# Recognition of CopZ by a nanobody

CopZ from Polynucleobacter is a copper chaperone, a small protein that ferries copper ions. The site considered here spans helices and their adjoining loops, with a hydrophobic patch beside a charged face.

Target sequence: MKKMIFALALSAISVQAFATTTMSLTVNGLVCAFCAQGIEKRMKALPETAAVTVDLKKKLVLVQAKEGKTLNEKLIKEEIVDSGFEVVSASLIQKSIAEINK

Starting nanobody: EVQLVESGGGLVQPGGSLRLSCAASGRDFSKLYMGWFRQAPGKGRELVASISQSGRRTYYPDSVEGRFTISRDNAKRMVYLQMNSLRAEDTAVYYCAAVYISSDGDGSEYWGQGTQVTVSS

The two are predicted to dock like this:
Amino acid sequence: MKKMIFALALSAISVQAFATTTMSLTVNGLVCAFCAQGIEKRMKALPETAAVTVDLKKKLVLVQAKEGKTLNEKLIKEEIVDSGFEVVSASLIQKSIAEINK
Amino acid sequence: EVQLVESGGGLVQPGGSLRLSCAASGRDFSKLYMGWFRQAPGKGRELVASISQSGRRTYYPDSVEGRFTISRDNAKRMVYLQMNSLRAEDTAVYYCAAVYISSDGDGSEYWGQGTQVTVSS
């Protein structure tokens, strides 16, 4: 009975196992390498970002969250649009960038 | 098609300043993503500044940040690169570049012929 609080704590720890989250955005206009550098710098500047990858061939921007952080989809989309590109779609993937690219 | 013509290059002493200009013609200038590249002898081409179509976002690599400023004047169809505190390492041919992004998300790249910047004592 004194361990009832401990069981709830274990459930909270299990929820935190989702911390590896990557936002995958399909972005129109990713046609050149120098376009990617601006996006990468802006996404890395967000406090929640652990890593960023821009895939020019697939027209994808991948933004991986720091453990325990939630990505701000509205802000990420705004930064991409303000950089001169169009966001076609966005989705969350429960994998690291390395796992997505493998 | 888009035509890009650079001007403003020349010889300058270390610590000096130059302003490069790029005149664009052809397609709607307000839809061009613009940038400046440089290429020193024996080196690859390096991005030194870019500016979004609206001018709301710019990018600089660390090597020039704080010294170079890109700007655009959409009414005049001009892009500028203000280069301050110039160093010998900034000696290169500077190229204006543009990307036109179609509604389908495809892009066309355009390049100027280049303008020489030489920084020497």
């Amino acid at each position: 009975m004194k361990k009832m609080i401990f069981a709830l704590a274990l459930s909270a720890i299990s929820v935190q196992a989702f911390a590896t989250t990557t936002m995958s955005l399909t972005v129109n206009g990713l046609v050149c390498a120098f376009c990617a550098q601006g996006i990468e710098k802006r996404m890395k500047a967000l406090p929640e970002t652990a890593a960023v990858t821009v895939d020019l061939k697939k027209k994808l921007v991948l933004v991986q969250a720091k453990e325990g952080k939630t990505l701000n989809e509205k802000l990420i989309k705004e930064e991409i649009v303000d950089s001169g590109f169009e966001v076609v779609s966005a989705s969350l993937i429960q994998k690291s960038i390395a796992e997505i690219n493998k | 098609e888009v035509q890009l013509v650079e001007s403003g290059g020349g010889l300058v002493q270390p610590g000096g300043s130059l302003r490069l200009s790029c005149a664009a013609s052809g397609r709607d200038f307000s839809k061009l993503y613009m940038g400046w590249f440089r290429q020193a002898p024996g080196k690859g081409r390096e991005l030194v500044a870019s500016i979004s179509q609206s001018g709301r976002r710019t990018y600089y690599p660390d090597s020039v940040e704080g010294r170079f400023t890109i700007s655009r004047d959409n009414a005049k169809r001009m892009v500028y690169l203000q280069m301050n505190s110039l160093r010998a390492e900034d000696t290169a041919v500077y190229y204006c570049a543009a990307v036109y992004i179609s509604s389908d998300g495809d892009g066309s790249e355009y390049w100027g012929q280049g303008t020489q910047v030489t920084v020497s004592s």

Numbering runs sequentially along each chain. Every structure and every verdict on binding comes from computation, and none is measured.

At the outset, the binder's Y33, F37, L47, S50 and V99 gather around target F34, while CDR2 meets target K41, R42, E79 and D82. Each mutant carries a pair of changes to the binder and is compared with the running best, initially the starting nanobody.

## The F34 patch and CDR3

The first mutant changes Y to F at position 33 and E to Y at position 109. Y33 lies against target F34, C35 and F85, while E109 grazes target C32. The modelled interaction gets stronger, and this becomes the running best. F33 keeps F34 and C35, and Y109 rests on C32, hydrogen bonding to the target backbone at V31 and C32. Both changes plausibly suit a nonpolar patch, though the credit cannot be divided.

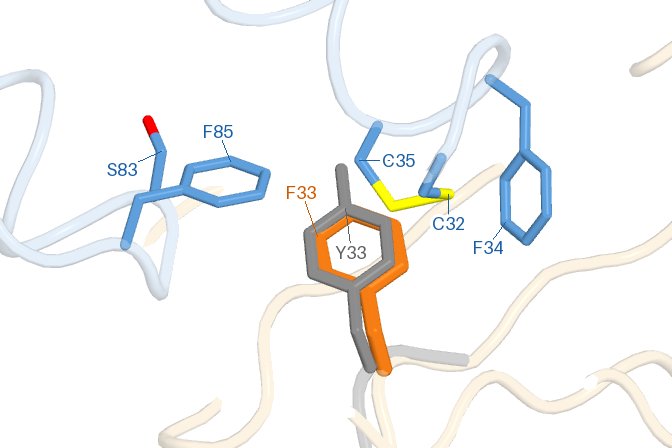
Y to F at position 33 near target F34, C35 and F85, with the old side chain gray, the new one orange and target residues blue. The close-ups each come from a single predicted structure, whose polar contacts are dashed; the text counts only contacts that most of the models share.

Next come T to S at position 58 and D to R at position 104. The backbone of T58 hydrogen bonds to target R42, and D104 brushes target N28. Predicted binding is essentially unchanged, and the running best stays. Serine keeps the backbone bond, while R104 finds no lasting partner.

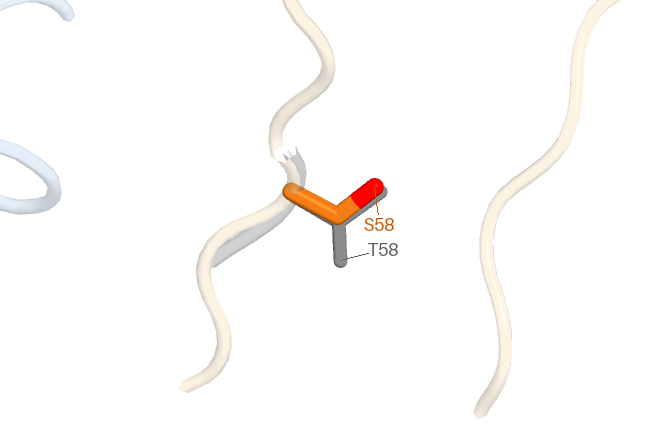
T to S at position 58, with no target residue close enough to draw.

Within CDR3, S to G at position 102 accompanies G to D at position 105. S102 has no stable contact, and the G105 backbone bonds to target K59. Predicted binding is improved, and both changes are carried forward. The new residues only skim the target near V31, and Y109 loses its hydrogen bonds. The contacts do not explain the gain, which may reflect loop shape.

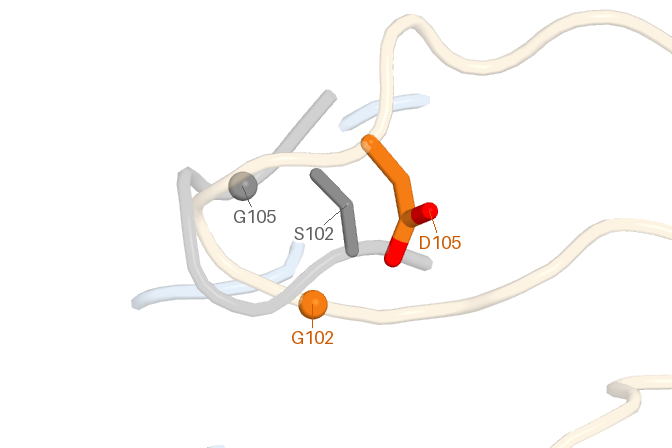
G to D at position 105 and S to G at position 102, with the old binder laid onto the new pose and no target residue close enough to draw.

Another mutant pairs I to V at position 101 with Y to F at position 109. I101 sits against target G29, C35 and F85, and Y109 against target C32 and F34. It is a poorer predicted binder and is set aside. F109 keeps both partners, but the shorter valine no longer reaches C35, which may leave a gap.

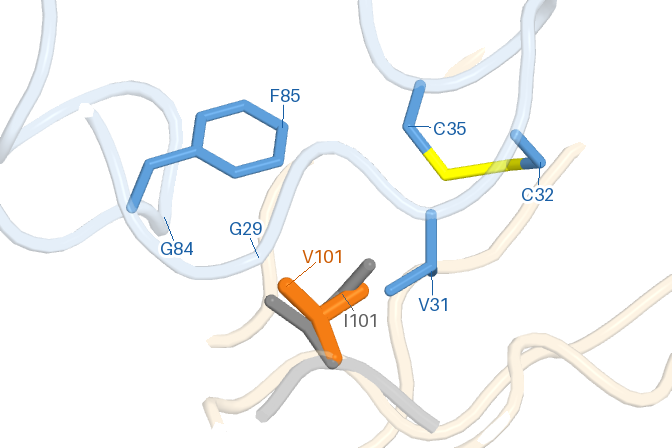
I to V at position 101 near target G29, C35 and F85.

G to S at position 102 is then combined with S to P at position 108. G102 lightly touches target G29 and V31, while S108 has no regular partner. The modelled interaction gets weaker, even though S102 gains a backbone bond to G29. P108 makes no steady contact, but its rigid ring may constrain the loop unfavorably.

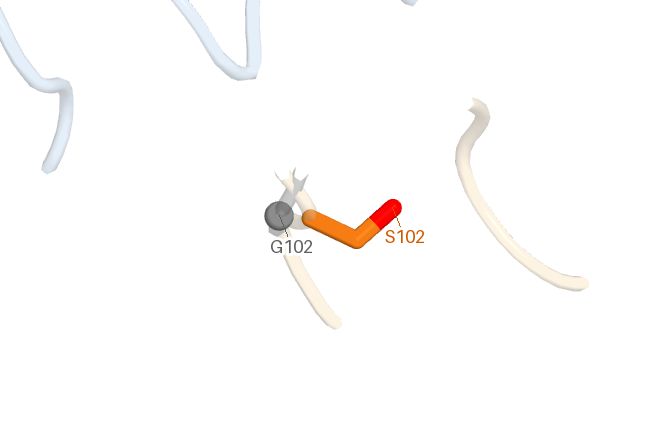
G to S at position 102, with no target residue close enough to draw.

## CDR2 and the stretch from D82 to F85

The following changes are Q to H at position 53 and Y to L at position 100. Q53 hydrogen bonds to the backbone of target G84, and Y100 grazes target V31. Predicted binding is sharply reduced. The new residues reproduce these contacts, so the cause is unclear.

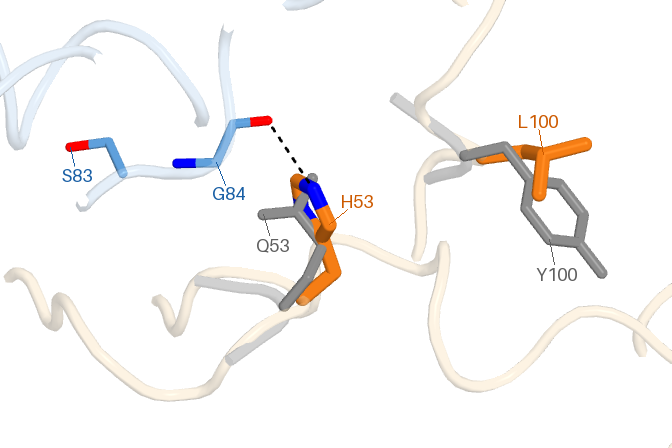
Q to H at position 53 and Y to L at position 100, with target S83 and G84.

R to K at position 56 comes with G to T at position 102. R56 forms a salt bridge with target D82, and G102 skims target G29 and V31. Predicted binding is about the same, so neither change is kept. Lysine stays against D82 without the bridge, and threonine makes glycine's light contacts. Neither that bridge nor that glycine appears essential.

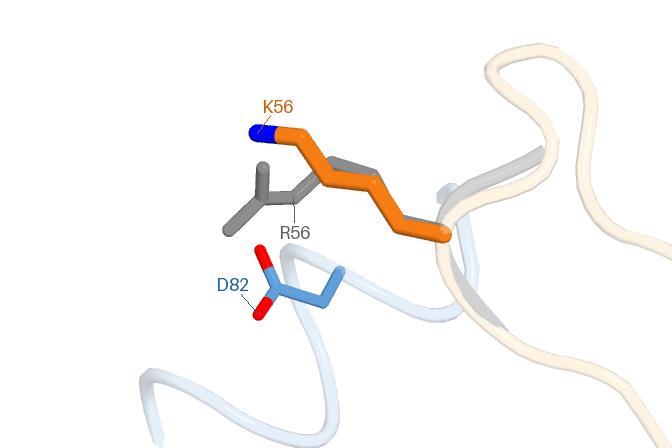
R to K at position 56 beside target D82.

The next pair is S to F at position 52 and Y to I at position 109. S52 touches target S83 and bonds to the backbone of target D82, while Y109 covers target C32 and F34. This mutant is expected to be a much weaker binder. F52 reaches target G38, I39 and F85 but gives up the hydrogen bond, and I109 loses C32. Neighboring CDR2 contacts shift, suggesting that the ring forces a rearrangement.

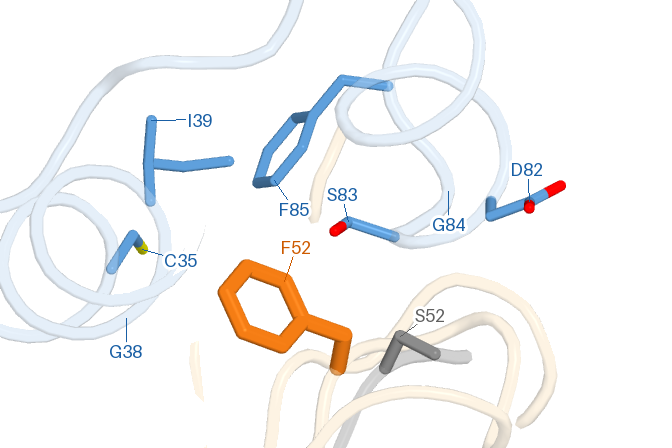
S to F at position 52 among target G38, I39, D82, S83 and F85.

## CDR1 and CDR3 beside C32 and F34

In CDR1, F to I at position 33 joins G to I at position 35. F33 rests on target F34 and C35, and G35 just reaches F34. Predicted binding falls steeply, and the model gives no reliable pose. Losing the flat ring or crowding the space at position 35 could be responsible.

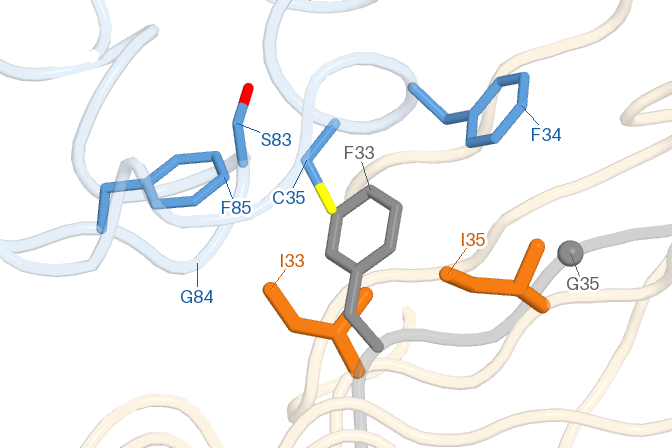
F to I at position 33 and G to I at position 35 near target F34, C35 and F85.

Back in CDR3, the changes are Y to I at position 100 and S to Y at position 108. Y100 brushes target V31, and S108 has no consistent contact. The result is a better predicted binder and the new running best. Neither new residue touches the target steadily, so any benefit is probably indirect, perhaps through support of the loop.

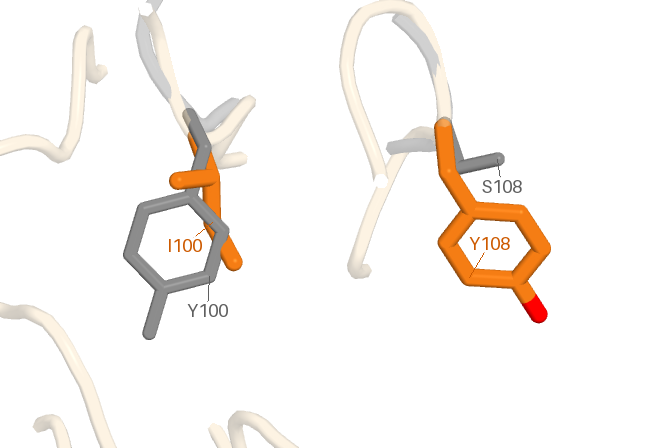
Y to I at position 100 and S to Y at position 108, with no target residue close enough to draw.

F to Y at position 33 is now paired with V to P at position 99. F33 contacts target F34, C35 and F85, and V99 contacts target C32 and F34. The modelled interaction gets much weaker, although all these contacts persist. Proline may strain the base of CDR3, or the added hydroxyl may sit poorly in the patch.

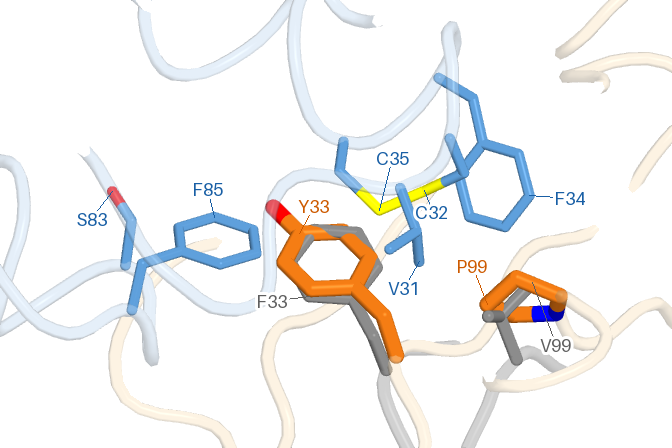
F to Y at position 33 and V to P at position 99 near target C32, F34, C35 and F85.

## The charged face and the F85 edge

One mutant combines R to E at position 56 with I to L at position 101. R56 pairs with target D82, while I101 now lies loosely near target G29, V31, C35, G84 and F85. Predicted binding is greatly reduced. E56 puts a negative charge beside D82, and repulsion may cost more than the bridge that lysine lost. L101 presses on C35 and F85, while binder F33 loses F85.

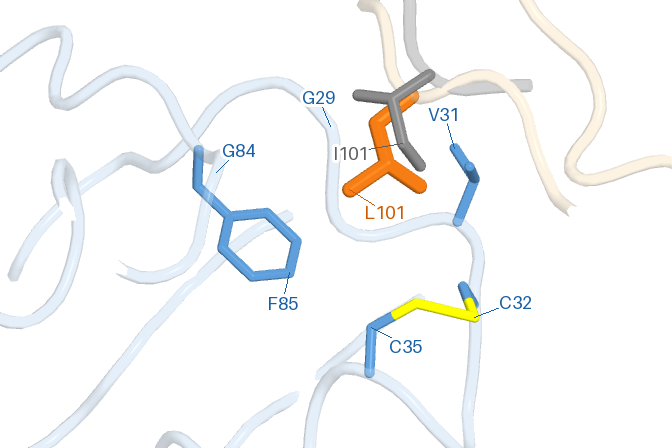
I to L at position 101 near target C35 and F85.

S to D at position 52 then accompanies Y to K at position 59. S52 bonds to the backbone of target D82, and Y59 lies across target Q37, G38 and K41. A far poorer predicted binder results, with no trustworthy pose. In the earlier arrangement, each new residue would approach a like charge on the target, D82 or K41.

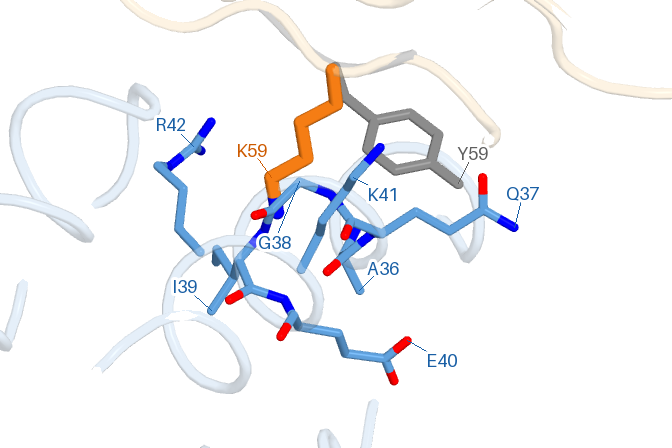
Y to K at position 59 near target Q37, G38 and K41, with the mutant laid onto the earlier design's pose.

Next are R to Y at position 57 and I to W at position 101. R57 bridges to target E79 and D82 despite the nearby target R42, and I101 skirts target C35 and F85. The modelled interaction gets far weaker, and the pose is uncertain. Tyrosine cannot replace the charge pairing, and tryptophan may be too bulky.

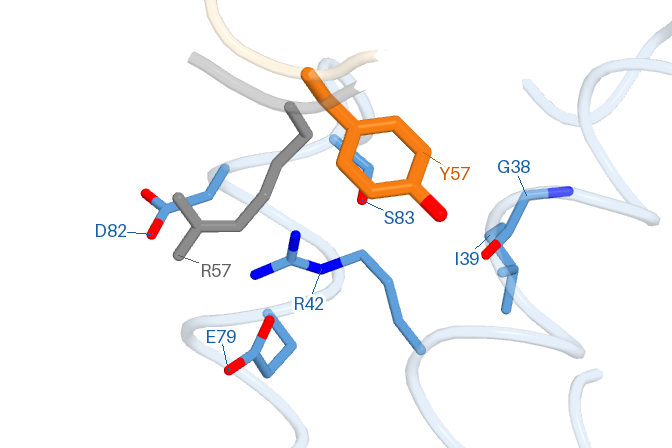
R to Y at position 57 among target R42, E79, D82 and S83.

## Aromatic contacts and the rim

F to Y at position 33 and Y to E at position 109 restore the starting residues. F33 sits on target F34, C35 and F85, while Y109 covers target C32 and F34 and now bonds to the backbone of target A33. Predicted binding is reduced. Y33 keeps the same partners, but E109 hardly reaches the patch. This mirrors the first mutant and suggests that the ring at 109 matters.

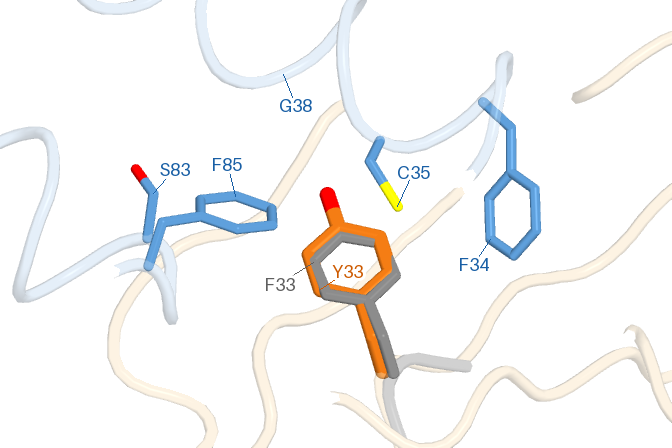
F to Y at position 33 near target F34, C35 and F85.

I to Y at position 101 is tried with D to N at position 106. I101 lies loosely by target C35 and F85, and D106 rests on target V31. The mutant is expected to bind much more weakly. Y101 bonds to the backbone of target G84 and leans on G29 and V31, while N106 loosens from V31. The ring may fit poorly where isoleucine sat.

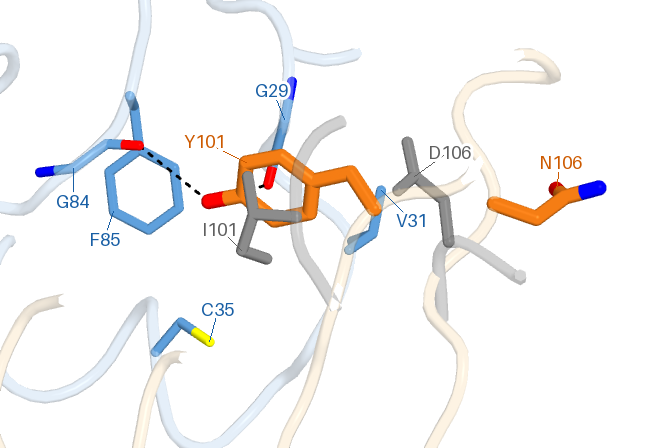
I to Y at position 101 and D to N at position 106 near target G29, V31, G84 and F85.

At the rim, T to Q at position 58 joins D to W at position 106. The T58 backbone bonds to target R42, and D106 touches target V31. The modelled interaction gets weaker. Q58 loses the bond, and W106 only brushes V31 and target K59, so the added bulk apparently buys no useful contact.

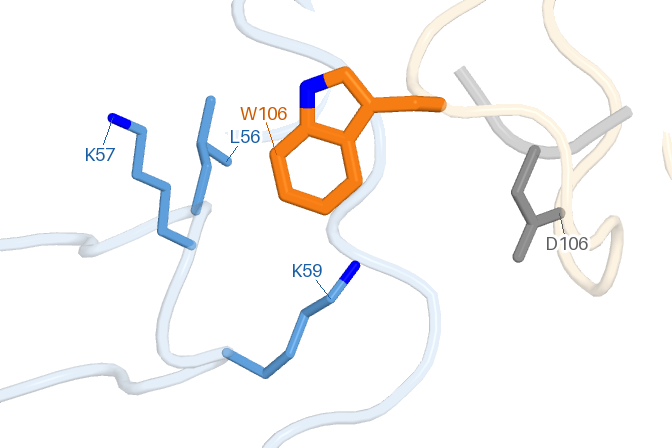
D to W at position 106 near target L56, K57 and K59, with the old binder laid onto the new pose.

Y to F at position 59 and Y to F at position 109 each remove a hydroxyl. Y59 spans target Q37, G38 and K41, while Y109 covers target C32 and F34 and bonds to target A33. Predicted binding is reduced. Both rings keep their packing, but the A33 bond disappears, as does a salt bridge from binder D62 to K41. The hydroxyls may help position the rings.

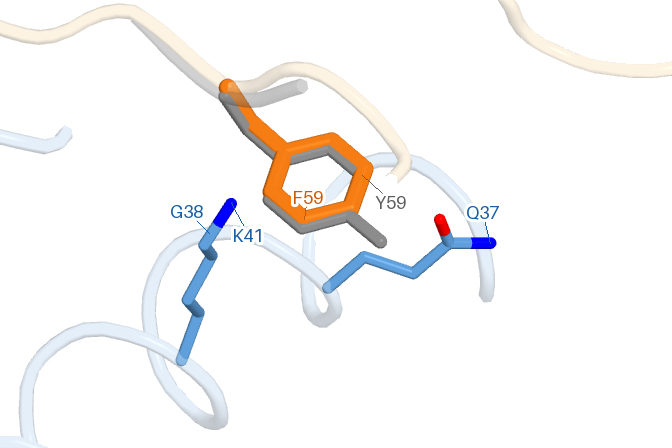
Y to F at position 59 beside target Q37, G38 and K41.

F to W at position 33 is paired with G to E at position 35. F33 lies on target F34, C35 and F85, and G35 grazes F34. This is a much poorer predicted binder, without a dependable pose. A larger ring and a buried charge could each disrupt the patch.

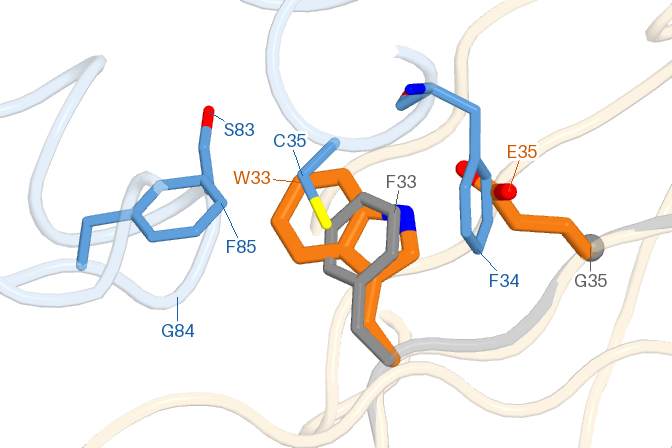
F to W at position 33 and G to E at position 35 near target F34, C35 and F85, with the mutant laid onto the earlier design's pose.

## The resulting complex

The overall best carries F33, I100, G102, D105, Y108 and Y109. It is expected to be a much stronger binder than the starting nanobody, and its interface is modelled with confidence.

Final nanobody: EVQLVESGGGLVQPGGSLRLSCAASGRDFSKLFMGWFRQAPGKGRELVASISQSGRRTYYPDSVEGRFTISRDNAKRMVYLQMNSLRAEDTAVYYCAAVIIGSDDDGYYYWGQGTQVTVSS

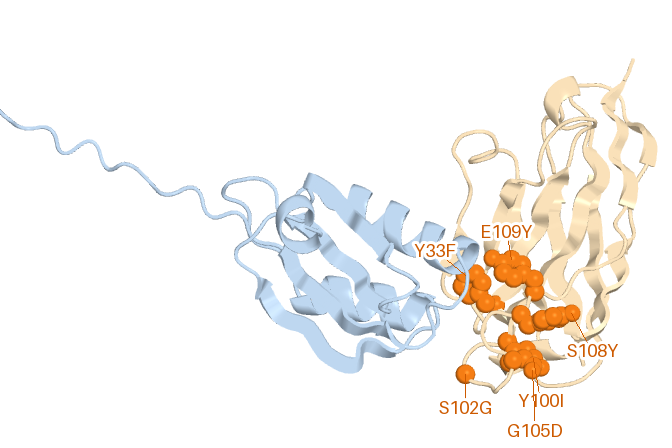
The whole final complex, with the target pale blue, the binder pale orange and side chains that differ from the start as orange spheres.

## What CopZ wants from a binder

The predictions favor a snug, largely nonpolar cover for target C32, F34 and C35, built from binder F33, F37, L47, S50, V99 and Y109, whose hydroxyl can also reach the target backbone. They favor glycine at 35 and isoleucine at 101, along with CDR3 residues such as I100 and Y108 that may act indirectly.

On the charged face, they favor positive residues at binder positions 56 and 57 opposite target D82 and E79, with binder D62 and E65 opposite target K41. A small serine at 52, glutamine at 53 and tyrosine at 59 complete the fit.

Since all changes come in pairs, individual preferences remain inferences. The predictions argue against like charges near target D82 or K41, bulk at binder positions 35, 52 and 101, and proline at 99 or 108.